# Substitutions in a nanobody against an IrrE N-terminal-like domain-containing protein

The target is an IrrE N-terminal-like domain-containing protein from Eubacteriales.

Target sequence: MSKYESLLEEAVQNGIYVLENIDFESKSKGLINGDVIGLSANLKTEAERACTLAEELGHHKLNCGNILNQKDDTNRKQEKKARLWAYKKMITLDKLIDACLNGCQNRYEIAEYLDVTEEFLQDAIDSYRSKFGKTCYKGNYLITFEPALAVHKLVWLQAE

Starting nanobody, numbered sequentially rather than by an antibody scheme: QVQLVESGGGLVQAGGSLRLSCAASGLTSSDNIRAWFRRAPGKEREFVAAIFWSNDFTYYADSVKGRFTISRDHAKNTVSLQMNSLRPEDTAVYYCAAQRIRGLRISIDDGQMDYWGQGTRVTVSA

This is the structural model for those sequences.
């Protein structure tokens, strides 16, 4: 089951219909209106559809959740929050570690392993770097975000 | 057996209004999409408007946005198309169509429709 198919199942479980191959007037990749998400005909790969669908589900979740705080948000802030939700949904720190431990050597291989576009992966890494800085600890691993994504196991934490 | 029967077509002057109706029989579940398509002389059949039977979602071709309104009547199992501010380029045979929603992947195009009506002719004179 692809990541996109997984997200489609999640959408249906939440009462959301997903329409594929919509011809938008704008350059938009996706839109949500009520309980229907439309995905652009210009999305050519399953990874593109998955990333876009995750973002639209982020918009849906934000509308259903903590609504009282959204009265102060601009449209730009709402887009950023939905994208952050999508990054956390699709690309956890554990998944980045897992990709590196499974032999992924570059951004293309990691994106393929996670079933996302390279652009989406880079945006997620950039978001994590902005939030955590150059490095971040997760369990027994050190994740560096700059100059490139790298994962190191912390062996000195186990020494007498 | 599912049947779709259109009505309400005719001749109307530019700027006028017309209301098309499509009565369905044999299509009783809520998991379907109803749509209008049209074919102008010498052109391919094109999408006009769609409505999800179970909720209020509607979708329109850009050429008709703001002028046409699709609506549903659950009690009569009827979908309607209110056409306002009609133009000569709206002249076409209008078809009612329906698609059952069966899986996770849904698109609204000519090839995805399961059922078609016979069509009703609309002529808009200058």

Every structure and effect on binding here is computed, not measured, and reflects how a structure prediction model judges the interface.

## I106V

Q: In the binder's CDR3, I106 lies against target Y17 and L19 and makes a backbone-to-backbone hydrogen bond with target E20. How does valine compare?

A: The variant scores below the starting design, which remains the baseline. It has no reliable predicted pose. Valine is one carbon shorter and may cover the target's strand less fully.

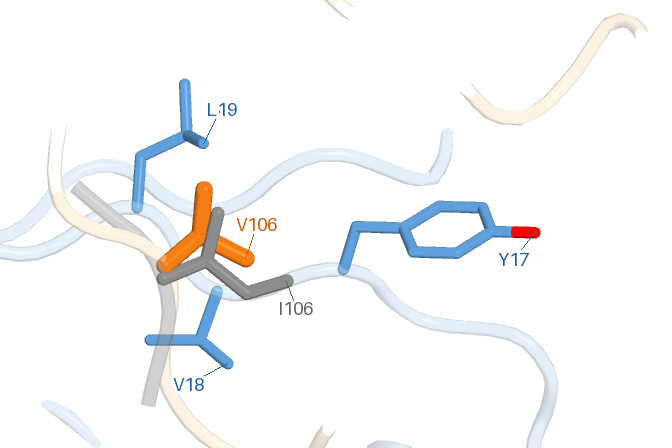
I106V is shown with the old side chain in gray, the new one in orange, and target Y17, V18 and L19 in blue. Each close-up shows one of several predicted models, with close polar atoms joined by dashes; the text goes by what most predictions agree on, which may be fewer bonds.

## L104I

Q: Binder L104, also in CDR3, rests on the target's helical residues L8, E9 and V12. What happens with its isomer, isoleucine?

A: The substitution is computed to be unfavorable and is dropped. The binder's placement becomes uncertain. Branching closer to the backbone may fit this helix less well.

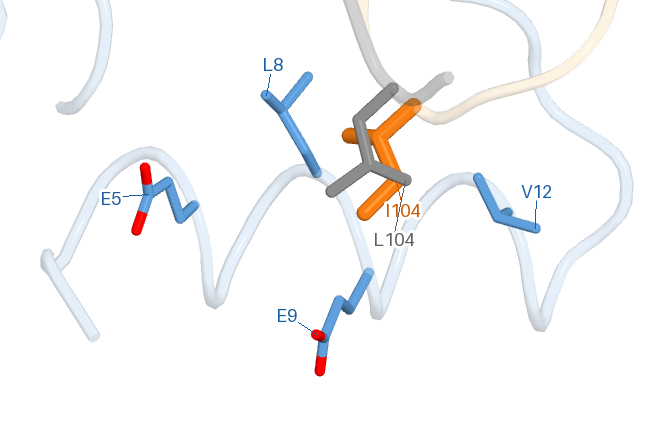
L104I is shown with target E5, L8, E9 and V12.

## F52I

Q: In the binder's CDR2, F52 contacts target Y17, L19 and V36. What does exchanging the ring for isoleucine do?

A: This variant scores above the baseline and replaces it. I52 touches the same residues. Elsewhere, binder S54 gains a hydrogen bond to target Y17 and binder Y59 gains one to the backbone of target D23, while binder I106 loses contact with Y17. The smaller side chain probably lets CDR2 settle while still covering the hydrophobic patch.

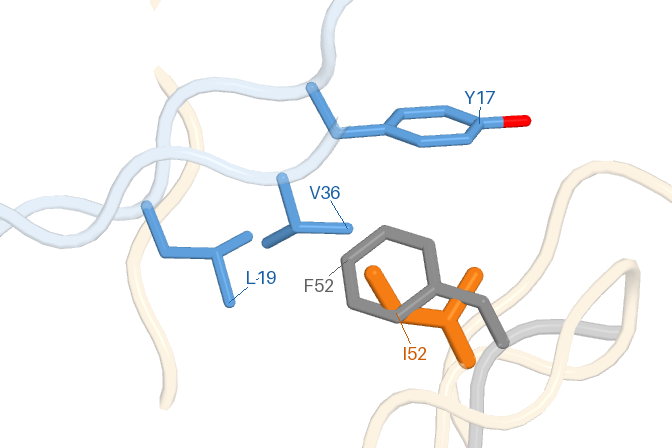
F52I is shown with target Y17, L19 and V36.

## I106V on the F52I background

Q: Binder I106 now leans on target L19 and keeps its backbone bond to target E20. How does valine fare in this setting?

A: It scores far below the baseline, so isoleucine stays. The model cannot settle on a binding mode. Losses on both backgrounds suggest that isoleucine's extra reach matters.

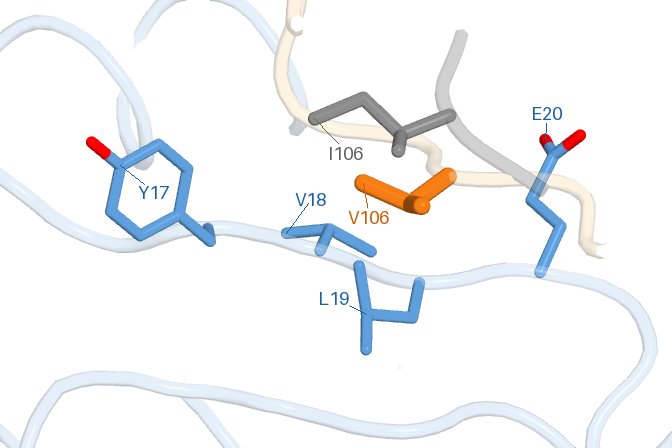
I106V is laid onto the earlier design's pose, beside target Y17, L19 and E20.

## N55W

Q: Binder N55, in CDR2, only grazes target Y17 and V36. What is the effect of a much larger tryptophan?

A: The change is computed to be strongly unfavorable, and N55 is retained. No dependable complex emerges. Despite its light contact, this position may have little room, or the loop may need a small polar residue.

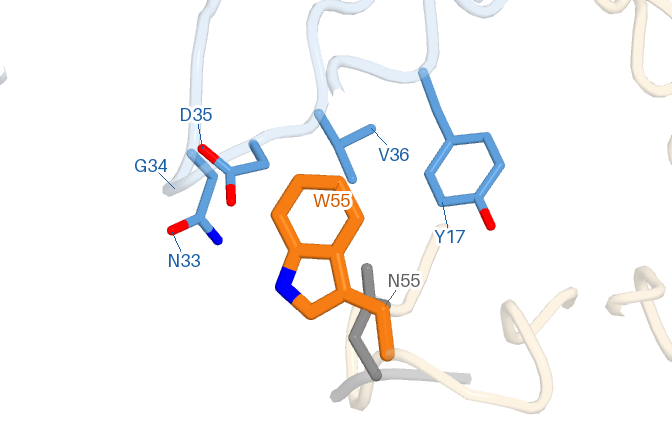
N55W is overlaid on the earlier pose, near target Y17, N33 and V36.

## I52L, N55S, Y59F and I106F

Q: Binder I52 contacts target Y17, L19 and V36, and binder N55 brushes Y17 and V36. Binder Y59 touches target I22 and bonds to the D23 backbone, while binder I106 meets target L19 and the E20 backbone. What follows from changing them to leucine, serine, phenylalanine and phenylalanine, respectively?

A: Together they score far below the baseline, and none is kept. The pose is unresolved. Y59F removes a hydrogen-bonding hydroxyl and I106F may crowd the strand, but no single substitution can be blamed.

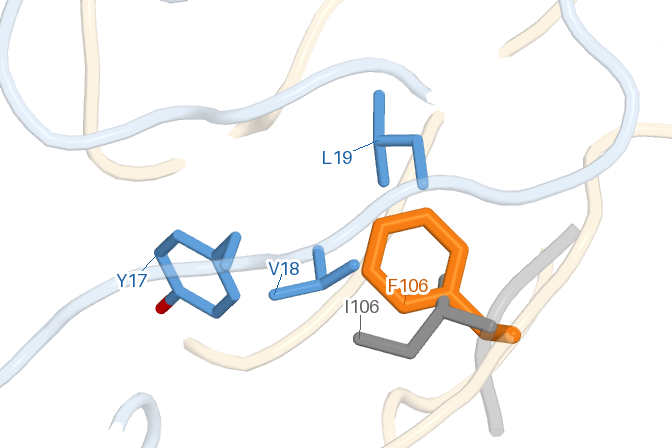
I106F is placed on the earlier pose, with target Y17, V18 and L19.

## F57V

Q: The ring of binder F57, in CDR2, covers target L19, N33 and V36. How does the smaller valine perform?

A: It is computed to be highly unfavorable, leaving the baseline unchanged. The binder cannot be placed with confidence. Valine is hydrophobic but probably too short to span the same surface.

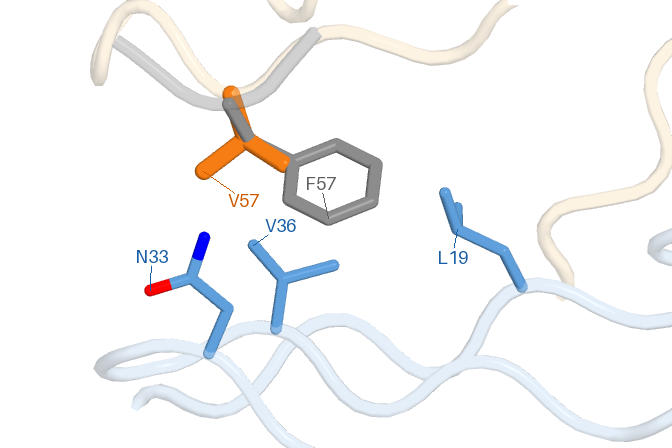
F57V is laid onto the earlier pose, with target L19, N33 and V36.

## R105Y

Q: Binder R105, in CDR3, lies against target Y4 and E20 and forms salt bridges with target E20 and E46, close to the like-charged target R49. What does tyrosine do here?

A: The variant falls far below the baseline and is set aside. Its contacts cannot be read reliably. Losing the salt bridges likely costs more than any relief from repulsion by R49.

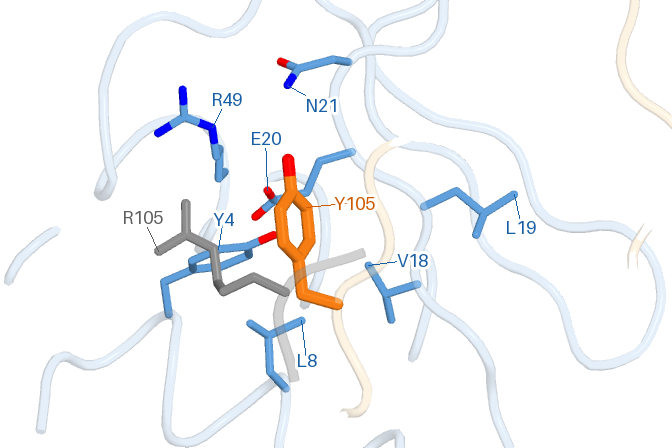
R105Y is overlaid on the earlier pose, near target Y4, E20 and R49.

## I33L

Q: Binder I33, in CDR1, makes only glancing contact with target L19. How does leucine compare?

A: Leucine is computed to be strongly unfavorable, so I33 stays. No clear pose is predicted, and the faint original contact does not explain so large an effect. I33 might help support the neighboring binder loops.

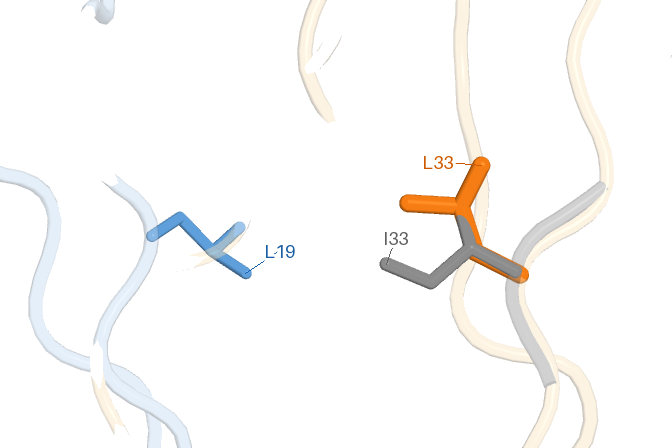
I33L is placed on the earlier pose, beside target L19.

## R105K

Q: Binder R105 pairs with target E20 and E46 and touches target Y4. What happens with lysine, which is also positive?

A: It scores far below the baseline, and arginine is retained. The binding geometry is uncertain. Charge alone appears insufficient: arginine's longer side chain and broad guanidinium group may be needed to engage both glutamates.

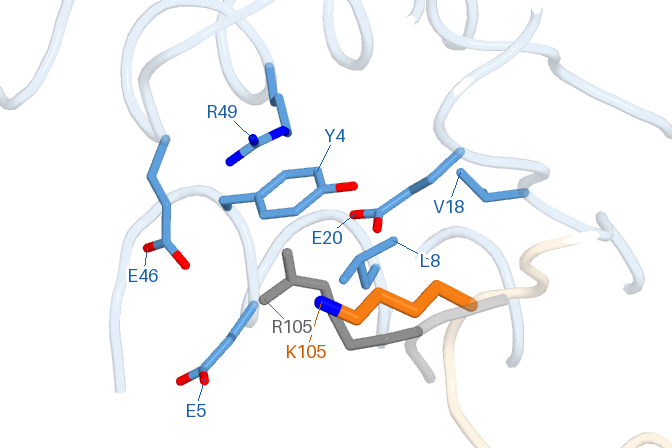
R105K is shown with target Y4, E20, E46 and R49.

## G103R

Q: Binder G103, in CDR3, has no consistent contact with the target. What does arginine change?

A: The substitution is computed to be favorable and joins F52I in the baseline. R103 has no lasting target contact either, but neighboring L104 gains contact with target E5 and loses target V12. The benefit may be indirect, through a less flexible loop or long-range attraction to this acidic surface.

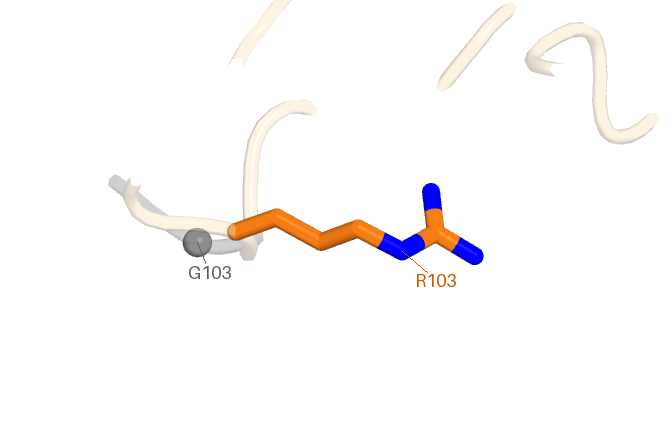
G103R is shown with no target residue close enough to draw.

## N55I

Q: Binder N55 still sits at the fringe of target Y17 and V36. How does a hydrophobic isoleucine fare there?

A: The variant scores far below the new baseline and is discarded. It yields no trustworthy pose. Taken with the tryptophan result, this suggests that asparagine's polarity or backbone preferences help shape the CDR2 turn.

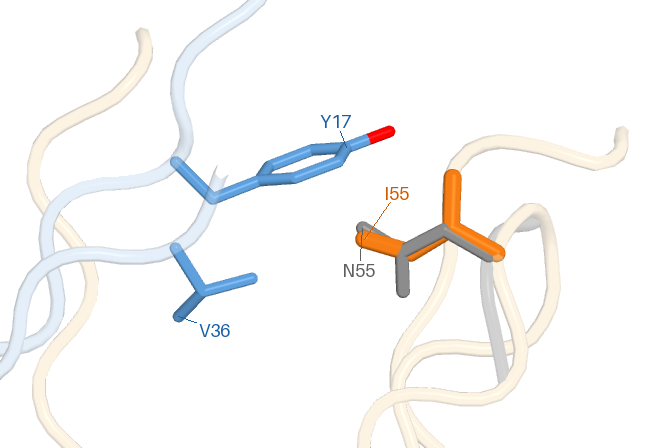
N55I is laid onto the earlier pose, with target Y17 and V36.

## F57R

Q: In this baseline, binder F57 rests against target N33 and V36. What is the effect of a long, charged arginine?

A: The effect is computed to be very unfavorable, and F57 remains. The model finds no convincing arrangement. Since valine also loses, the site seems to prefer a broad, nonpolar ring.

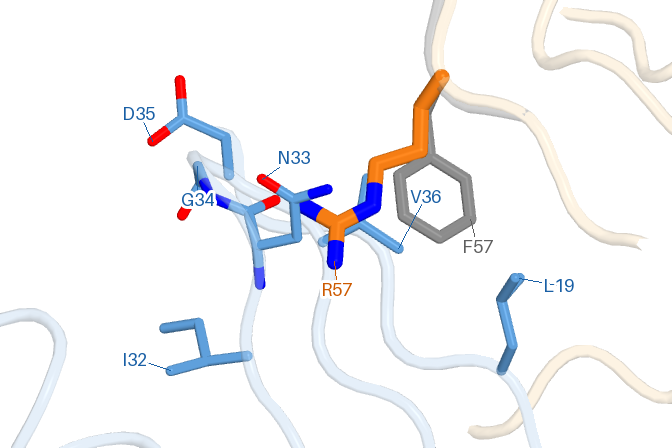
F57R is overlaid on the earlier pose, near target L19, N33, D35 and V36.

## D31N, I101L, R105L and S107N

Q: Binder D31 in CDR1 hydrogen-bonds to target Y17, which binder I101 in CDR3 also touches. Binder R105 bridges to target E20 and E46, and binder S107 lies against E20. How do asparagine at 31 and 107 and leucine at 101 and 105 perform together?

A: The combination lands far below the baseline and is not carried forward. Its placement is unreliable. Removing the R105 salt bridges is a plausible cause, given the single substitutions there, though the other changes may contribute.

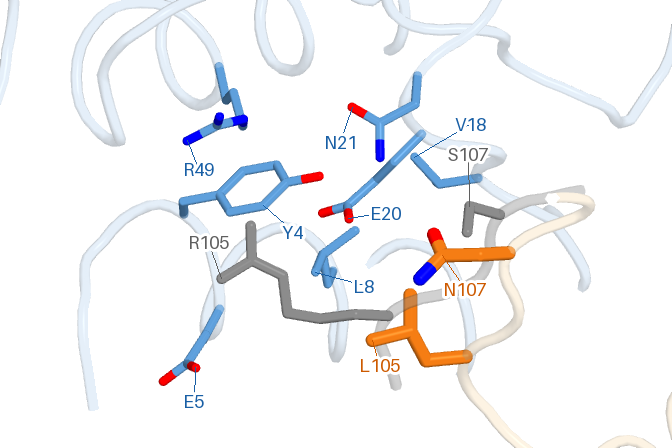
R105L and S107N are placed on the earlier pose, near target Y4, E20, N21 and R49.

## I52V

Q: Binder I52 now contacts target Y17 and V36. What comes of shrinking it further, to valine?

A: Valine is computed to be strongly unfavorable, so isoleucine stays. The complex is poorly defined. This position appears to have a narrow size preference, with phenylalanine too bulky and valine too small.

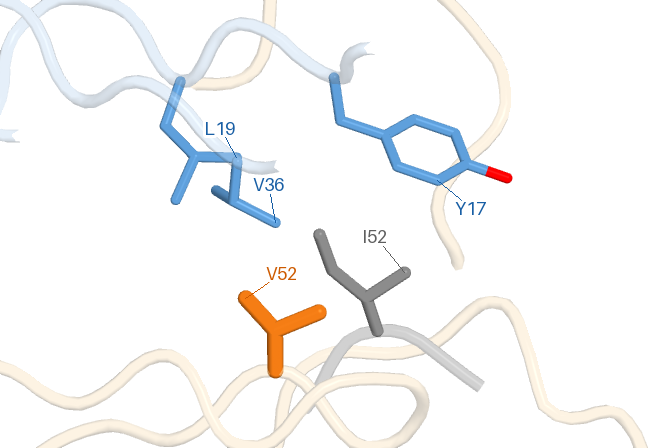
I52V is shown with target Y17, L19 and V36.

## S54R, I101V, I108L and D109S

Q: Binder S54 hydrogen-bonds to target Y17, and binder I101 sits against the same tyrosine. Further along CDR3, I108 skims target L19 and E20, and D109 skims target N21. What happens when they become arginine, valine, leucine and serine, respectively?

A: The variant scores above the baseline, and all four substitutions are kept. R54 loses the hydrogen bond and only brushes target Y17, while V101 maintains its contact and binder D31 now also nestles against Y17. L108 lightly touches target L19 and I22, and S109 has no persistent partner. A more positive binder may suit this acidic site, but the individual contributions cannot be separated.

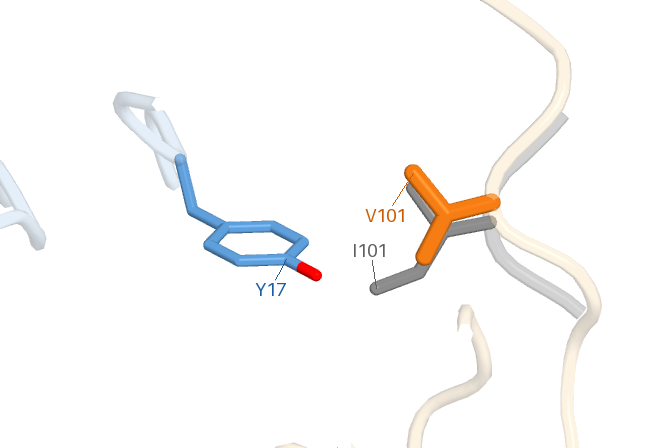
I101V is shown with target Y17.

## The resulting design

The best design carries F52I, S54R, I101V, G103R, I108L and D109S. It scores far above the starting nanobody, and its interface is predicted with moderate confidence.

Final sequence: QVQLVESGGGLVQAGGSLRLSCAASGLTSSDNIRAWFRRAPGKEREFVAAIIWRNDFTYYADSVKGRFTISRDHAKNTVSLQMNSLRPEDTAVYYCAAQRVRRLRISLSDGQMDYWGQGTRVTVSA

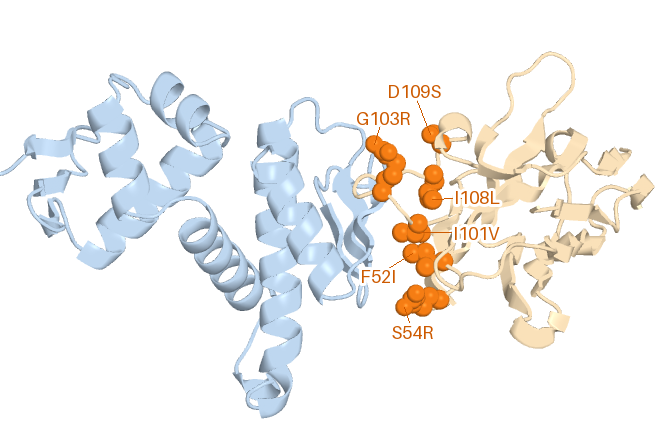
The final complex is shown with the target in pale blue, the binder in pale orange, and side chains that differ from the start as orange spheres.

## What this target wants from a binder

The predictions favor closely fitted hydrophobic side chains over target Y17, L19 and V36: isoleucine at binder positions 52 and 106, and phenylalanine at 57. Binder I106 also pairs its backbone with target E20. Leucine is preferred to isoleucine at binder position 104, against target L8 and E9. Arginine at binder position 105 is strongly favored, probably for its salt bridges to target E20 and E46.

Around this core, binder D31 and V101 meet target Y17, binder Y59 engages target I22 and the D23 backbone, binder S107 touches target E20, and framework K65 forms a salt bridge with target E25. None of these positions is tested alone. Added positive charge at the periphery accompanies two gains, although arginine in place of binder F57 scores poorly.

The predictions argue against shortening binder residues 52, 57 or 106 to valine, replacing R105 even with lysine, or putting bulky hydrophobic residues at 55. They also favor keeping binder I33, which, like N55, is sensitive to substitution despite having little contact with the target.